The target is a site-specific integrase from Actinomycetes.

Target sequence: MEERVQAFRVVLPSGTRYWTVVDADYVVVQEADRFLRETRLARGRAETTTKAYAEGVSLFLRWCEATGRDWKTAAREMGLFMLWLKWTPGRGGKRASVVVPGPGSKPVRQEIRVNKVVTAVRMFLLSAYKPTCTGGYT

Starting nanobody (VHH), numbered sequentially along the chain: QVQLVESGGGLVQPGGSLRLSCAASGFDFDSLPLNWYRQVPGQGLEWVTSISPDGTTKYADSVKGRFTVSRDNPKSTVSLQMNSLKPEDTGVYYCMAIDFDDPNAIHWGQGTQVTVSS

Modelled complex:
Amino acid sequence: MEERVQAFRVVLPSGTRYWTVVDADYVVVQEADRFLRETRLARGRAETTTKAYAEGVSLFLRWCEATGRDWKTAAREMGLFMLWLKWTPGRGGKRASVVVPGPGSKPVRQEIRVNKVVTAVRMFLLSAYKPTCTGGYT
Amino acid sequence: QVQLVESGGGLVQPGGSLRLSCAASGFDFDSLPLNWYRQVPGQGLEWVTSISPDGTTKYADSVKGRFTVSRDNPKSTVSLQMNSLKPEDTGVYYCMAIDFDDPNAIHWGQGTQVTVSS
């Protein structure tokens, strides 16, 4: 298990907390951070909501990295992302990485969790293509 | 406690230069990468540059060749030399470190304003 794109806690100078996404070099992913910061500060959502959203966006970006996709265009393939979420183990590795398991297999993630992740990713993609009217912040 | 204090911002004409400093305390400075970010009006928080403990540097494409980051471990400071400044470089510049102790979190300084304008 290697450090990859991940959700990471931020404490702003004001004391407000939210969760962002960093890459393997701990560089803030700009579009994800803008979305998560706006979610917390402009839309007034809870810190825990930003944690859930950051975790979902991290999974999406990890899928993009693992499959050689550019996240800006990968939205066209959300169905493949949903399959990846259901059937690809978090640790990766052995036969569990097969694309479509046989009858009787159980998905790695429950459908409710898959839907929450997909919702977070759709919100992120909307933000990345249609920036809100909120300005900068500290 | 982690403390980061930026200085050196100001008003400069296009094509000019500024040198920013970040004084750090409260952590093992020699062992951690340090980062510069900027908040540009109308845009999100943008990564500018990083410098690793061994002196390896990385730069955003928009600043390559114009900005130089350096660190002075004995003085616990990171500096950012900014040359050939453009109006698009206007923003608040932040020094950033990650505290890897439990609980870990990203820490920011208060920022220093850079304004590039005629």
């Amino acid at each position: 298990m290697e450090e990859r794109v991940q959700a990471f806690r931020v404490v702003l100078p004001s004391g407000t907390r939210y969760w962002t996404v960093v890459d393997a070099d701990y560089v803030v992913v700009q579009e994800a951070d803008r979305f998560l910061r706006e979610t917390r500060l402009a839309r007034g959502r809870a810190e825990t909501t930003t944690k859930a959203y950051a975790e979902g966006v991290s999974l999406f970006l990890r899928w993009c990295e693992a499959t050689g996709r550019d996240w800006k265009t990968a939205a066209r393939e959300m169905g493949l992302f949903m399959l990846w979420l259901k059937w690809t183990p978090g640790r990766g590795g052995k036969r569990a990485s097969v694309v479509v398991p046989g009858p009787g297999s159980k998905p790695v993630r429950q459908e409710i969790r898959v839907n929450k992740v997909v919702t977070a990713v759709r919100m992120f993609l909307l933000s990345a293509y249609k920036p809100t009217c909120t300005g900068g912040y500290t | 406690q982690v403390q980061l204090v930026e200085s050196g911002g100001g008003l400069v004409q296009p094509g000019g230069s500024l040198r920013l400093s970040c004084a750090a305390s409260g952590f093992d400075f020699d062992s951690l990468p340090l980062n510069w970010y900027r908040q540009v009006p109308g845009q999100g928080l943008e990564w500018v540059t990083s410098i690793s403990p061994d002196g390896t540097t990385k730069y955003a494409d928009s600043v390559k060749g114009r900005f130089t980051v350096s660190r002075d471990n004995p003085k616990s400071t990171v500096s950012l030399q900014m040359n050939s400044l453009k109006p698009e470089d206007t923003g608040v510049y932040y020094c950033m470190a990650i505290d890897f102790d439990d609980p870990n979190a990203i820490h920011w300084g208060q920022g220093t304003q850079v304004t590039v304008s005629s």

All structures and binding effects here are computed predictions, and none has been tested by experiment.

The first mutant, N104G+I106T in the nanobody's CDR3, ranks far worse than the starting design. Originally, Asn104 rests against target Phe8, while Ile106 lies across target Phe8 and Val10 and forms a backbone-to-backbone hydrogen bond with Arg9, all on one target strand. The mutant cannot be placed reliably, so its contacts are unknown. Glycine removes a side chain and loosens the loop, and threonine brings a hydroxyl to a greasy patch. Either could be responsible, and the starting design remains the current lead.

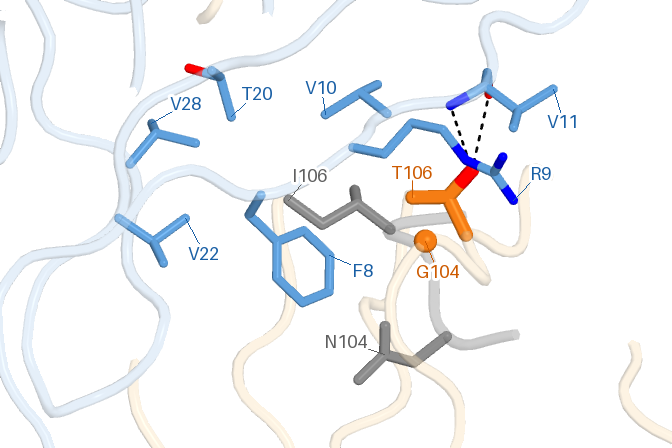
N104G+I106T near target Phe8, Arg9, Val10 and Val11, with old side chains in gray, new ones in orange and target residues in blue. Only one of the repeated predictions is pictured each time, with dashes for its possible hydrogen bonds; a bond that most other predictions lack is treated as absent in the text.

K58H, in CDR2, comes out far behind in the prediction. Lys58 forms a salt bridge with Asp25 in a target loop, and with histidine there the modeling finds no dependable binding arrangement. Histidine is shorter and mostly uncharged at neutral pH, so it probably cannot supply the reach and charge that this aspartate needs.

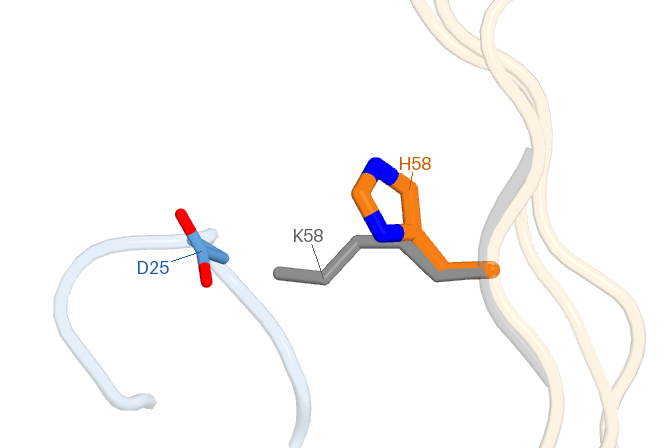
K58H beside target Asp25, with the mutant laid onto the earlier design's pose.

With I98V+F100T in CDR3, the design ranks worse than the current lead. Val98 keeps the contacts that isoleucine makes with target Phe8 and Tyr26. Phe100, however, leans on target Tyr26, whereas Thr100 only grazes target Met1. Losing the contact between the two rings is the likelier cause, although the smaller side chain at 98 may contribute.

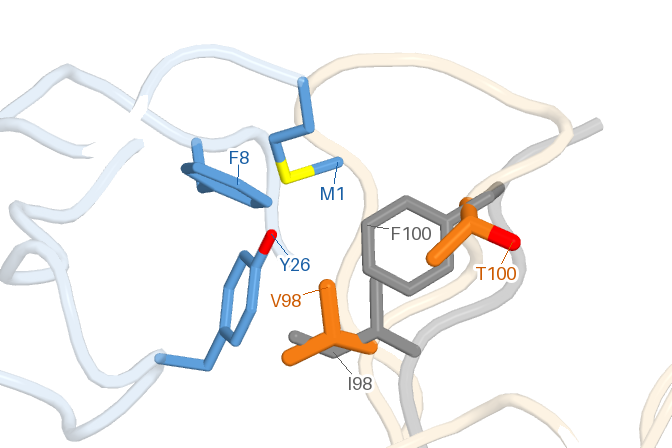
I98V+F100T with target Met1, Phe8 and Tyr26.

I98V+I106P ranks far worse. In the current lead, these two CDR3 isoleucines share target Phe8 and between them also cover target Tyr26 and Val10. The mutant has no trustworthy position on the target. Proline lacks an amide hydrogen and restricts the backbone, which could disrupt the pairing of residue 106 with target Arg9, but its effect is not separated from that of the valine.

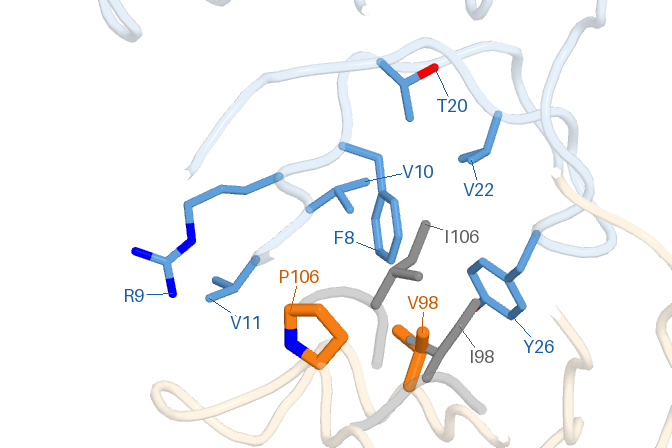
I98V+I106P among target Phe8, Arg9, Val10 and Tyr26.

P103M, also in CDR3, puts the design behind in the prediction. Pro103 sits against target Arg9, which methionine only brushes despite its greater length. Elsewhere, the salt bridge from binder Lys58 to target Asp25 disappears. That distant loss suggests a shift in how the nanobody sits, and it may matter more than the local change.

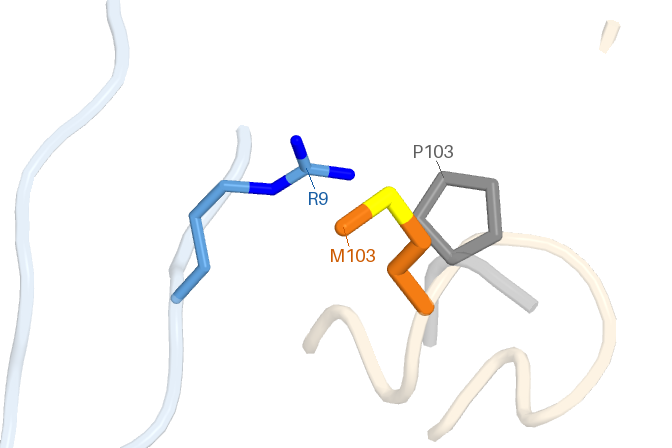
P103M next to target Arg9.

The single mutation N104D ranks far worse than the current lead. Asn104 in CDR3 contacts the ring of target Phe8, and the aspartate version yields no reliable complex. The two side chains are almost the same size, which points to chemistry as the cause. A carboxylate is costly to strip of water, and a nonpolar ring offers little in return.

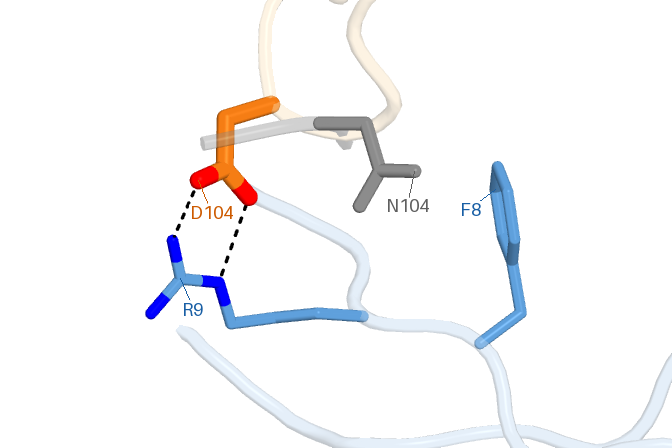
N104D alongside target Phe8 and Arg9.

Next is M96R+I98L in CDR3, which comes out far behind. Met96 makes only glancing contact with target Tyr26, while Ile98 nestles against target Phe8 and Tyr26. The mutant's placement is too uncertain to read contacts from. Arginine may put a charge too close to this aromatic patch, or leucine's different branching may fit it poorly, and the pair cannot tell us which.

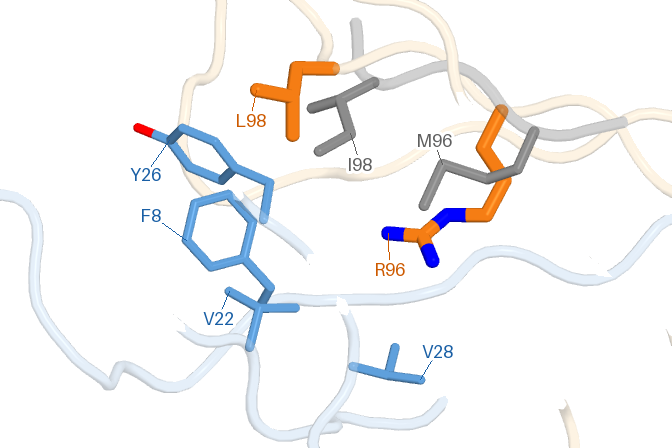
M96R+I98L with target Phe8, Val22, Tyr26 and Val28.

I106W also ranks far worse. Isoleucine at this CDR3 position fits against target Phe8 and Val10 while its backbone bonds to Arg9, but no convincing complex emerges with tryptophan. Being hydrophobic is apparently not enough. The large indole may simply not fit where the two backbones have to approach closely.

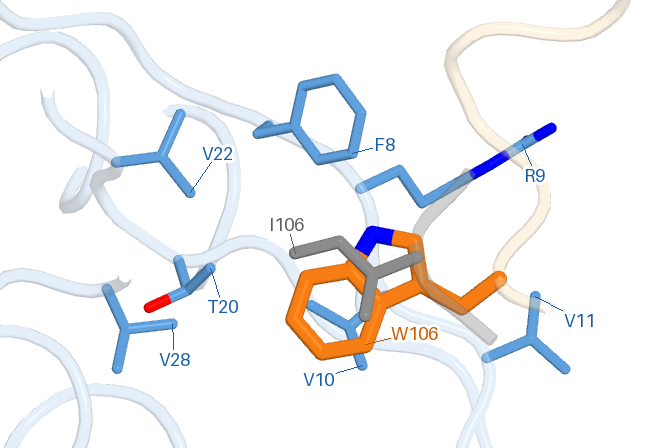
I106W amid target Phe8, Arg9, Val10, Thr20 and Val22.

P103D comes out about level with the current lead and is not carried forward. Proline's close contact with target Arg9 gives way to a marginal one. You might expect aspartate to pair with that arginine, but no salt bridge appears in the model. Opposite charges placed near each other do not guarantee a gain.

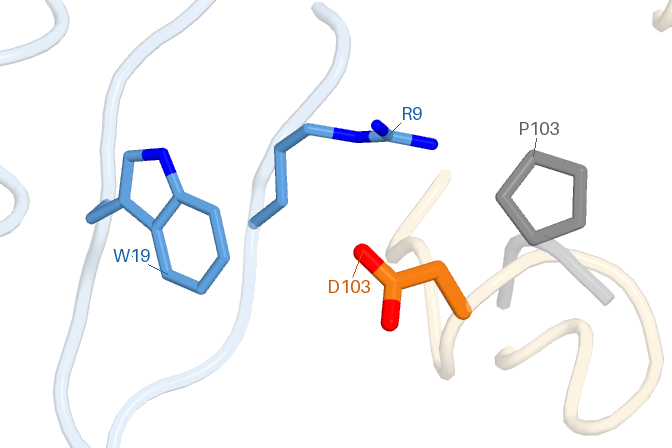
P103D with target Arg9 and Trp19.

P33Q, in CDR1, ranks far better and becomes the current lead. Pro33 has no consistent contact with the target, and Gln33 just reaches Asp25 and Tyr26 in the target loop. Such light contacts hardly explain so large a gain. One possibility is that replacing proline frees the CDR1 backbone and lets the neighboring binding surface settle better.

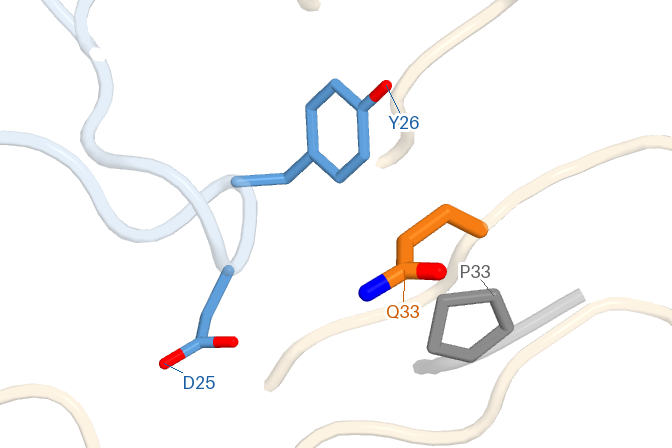
P33Q near target Asp25 and Tyr26.

Made on that new background, Q33S ranks about the same, so Gln33 stays. Serine gives up glutamine's faint contacts with target Asp25 and Tyr26 at no evident cost. This suggests that the earlier gain comes mainly from removing proline and owes little to anything the glutamine side chain touches.

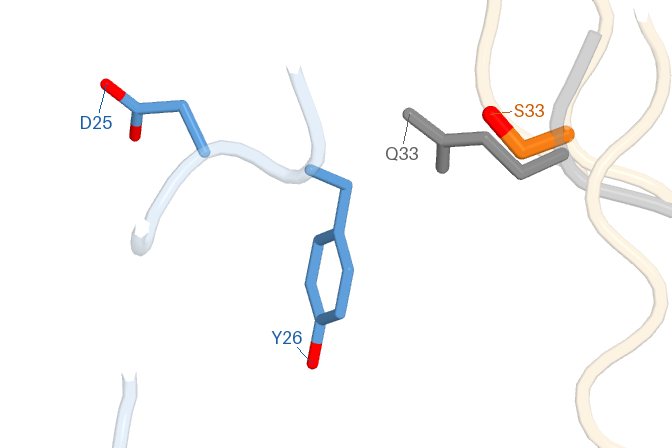
Q33S near target Asp25 and Tyr26.

N104P+A105S, in CDR3, comes out ahead in the prediction, and both mutations join Gln33 in the current lead. Pro104 preserves asparagine's contact with target Phe8. Ala105 only skims target Arg9 and Val11, whereas Ser105 sits firmly against Arg9. Proline offers an uncharged ring to the phenylalanine and may steady the loop, while serine adds a small polar group beside the arginine. Neither is tested alone, so the credit belongs to the pair.

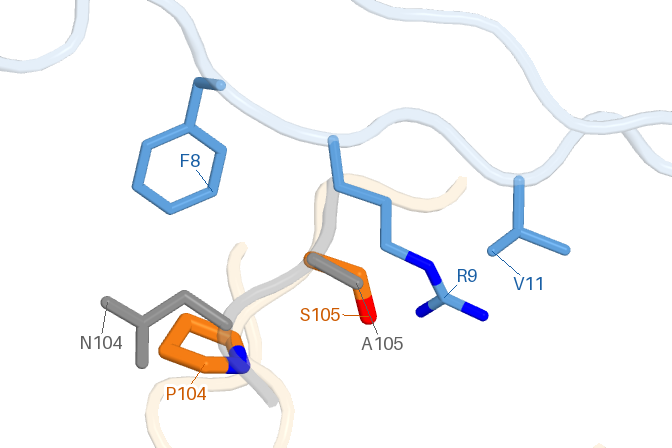
N104P+A105S along target Phe8, Arg9 and Val11.

K58Q+I98W, spanning CDR2 and CDR3, ranks far worse than the current lead. Trp98 still contacts target Phe8 and Tyr26 and now reaches Val22, and binder Trp108 gains a backbone hydrogen bond with target Val11. Gln58, though, loses the salt bridge to target Asp25 and finds no lasting replacement. Together with K58H, this points to the missing positive charge, although the bulk of tryptophan could also hurt. Added contacts do not necessarily make a better design.

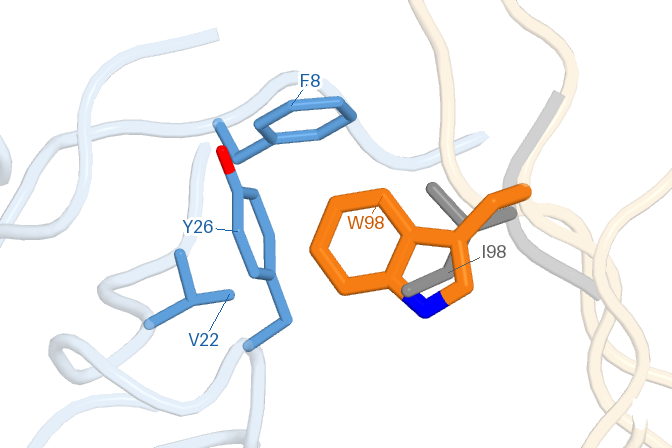
The I98W mutation with target Phe8, Val22 and Tyr26.

The CDR3 pair F100L+I106V comes out behind. Leu100 keeps phenylalanine's contact with target Tyr26 and adds Phe8. Val106, like isoleucine in the current lead, touches target Phe8 and Val10 and makes backbone hydrogen bonds with Arg9 and Val11. Binder Gln33 also settles against target Tyr26, and binder Asn35 gains a hydrogen bond to that residue's backbone. These contacts do not explain the drop, though the two smaller side chains may fill the space less well.

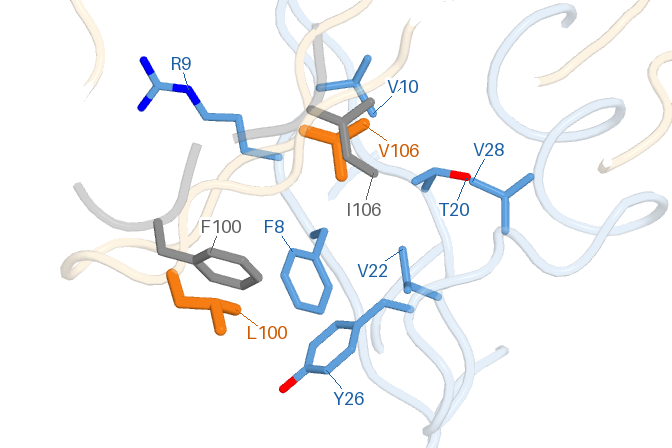
F100L+I106V with target Phe8, Arg9, Val10 and Tyr26.

P103L leaves the ranking essentially unchanged and is not kept. In the current lead, Pro103 in CDR3 has only slight contact with target Arg9, and leucine lies against it more fully. Since aspartate is also neutral here, the closeness of this contact seems to count for little. Methionine, the one replacement that ranks worse, comes with a lost salt bridge elsewhere.

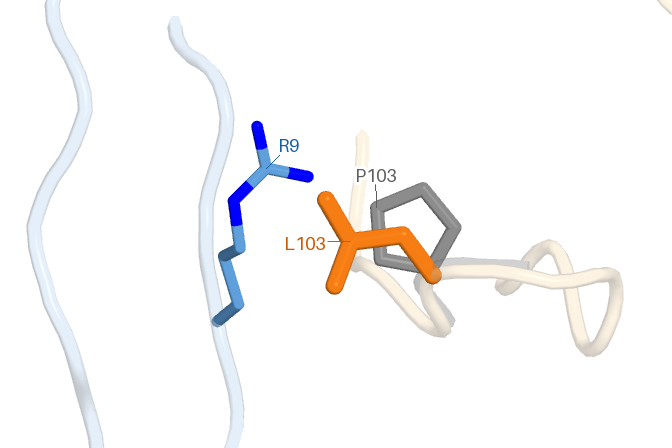
P103L next to target Arg9.

The best design overall is P33Q+N104P+A105S, which ranks far better than the start and has a confidently predicted interface.

Final sequence: QVQLVESGGGLVQPGGSLRLSCAASGFDFDSLQLNWYRQVPGQGLEWVTSISPDGTTKYADSVKGRFTVSRDNPKSTVSLQMNSLKPEDTGVYYCMAIDFDDPPSIHWGQGTQVTVSS

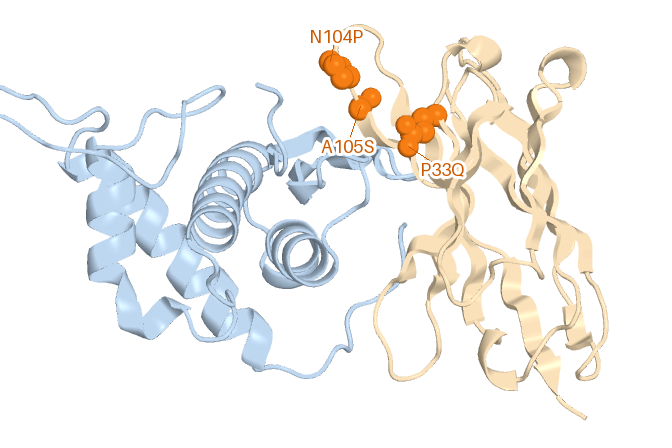
The whole final complex, with the target in pale blue, the binder in pale orange and the side chains that differ from the start as orange spheres.

For this target, the predictions favor a CDR3 that runs along the target strand from Phe8 to Val11 and covers the aromatic side chains of target Phe8 and Tyr26. Binder Ile106 supplies both a medium-sized hydrophobic side chain and backbone bonds to target Arg9 and Val11, with binder Ile98 and Phe100 completing the nonpolar surface. They also favor a long, positively charged side chain, Lys58, facing target Asp25, the Pro104 and Ser105 pair against target Phe8 and Arg9, and glutamine or serine at binder position 33. Position 103 is more forgiving, accepting proline, aspartate or leucine.

The modeled interface also relies on binder residues that these mutants leave untested. Tyr37 and Trp47 in the framework meet target Val28 and Val27, respectively, and Leu45, Tyr94 and Trp108 gather around target Tyr137. The Leu45 backbone also bonds to target Gln30, while binder His107 contacts target Val11 and binder Gln110 contacts target Pro13.

On the binder, the predictions argue against proline at 33, losing the charge at 58, methionine at 103, aspartate at 104 and tryptophan at 106. Every mutant that alters Ile98, Phe100 or Ile106 ranks worse, so those side chains are best kept, bearing in mind that most of that evidence comes from paired mutations.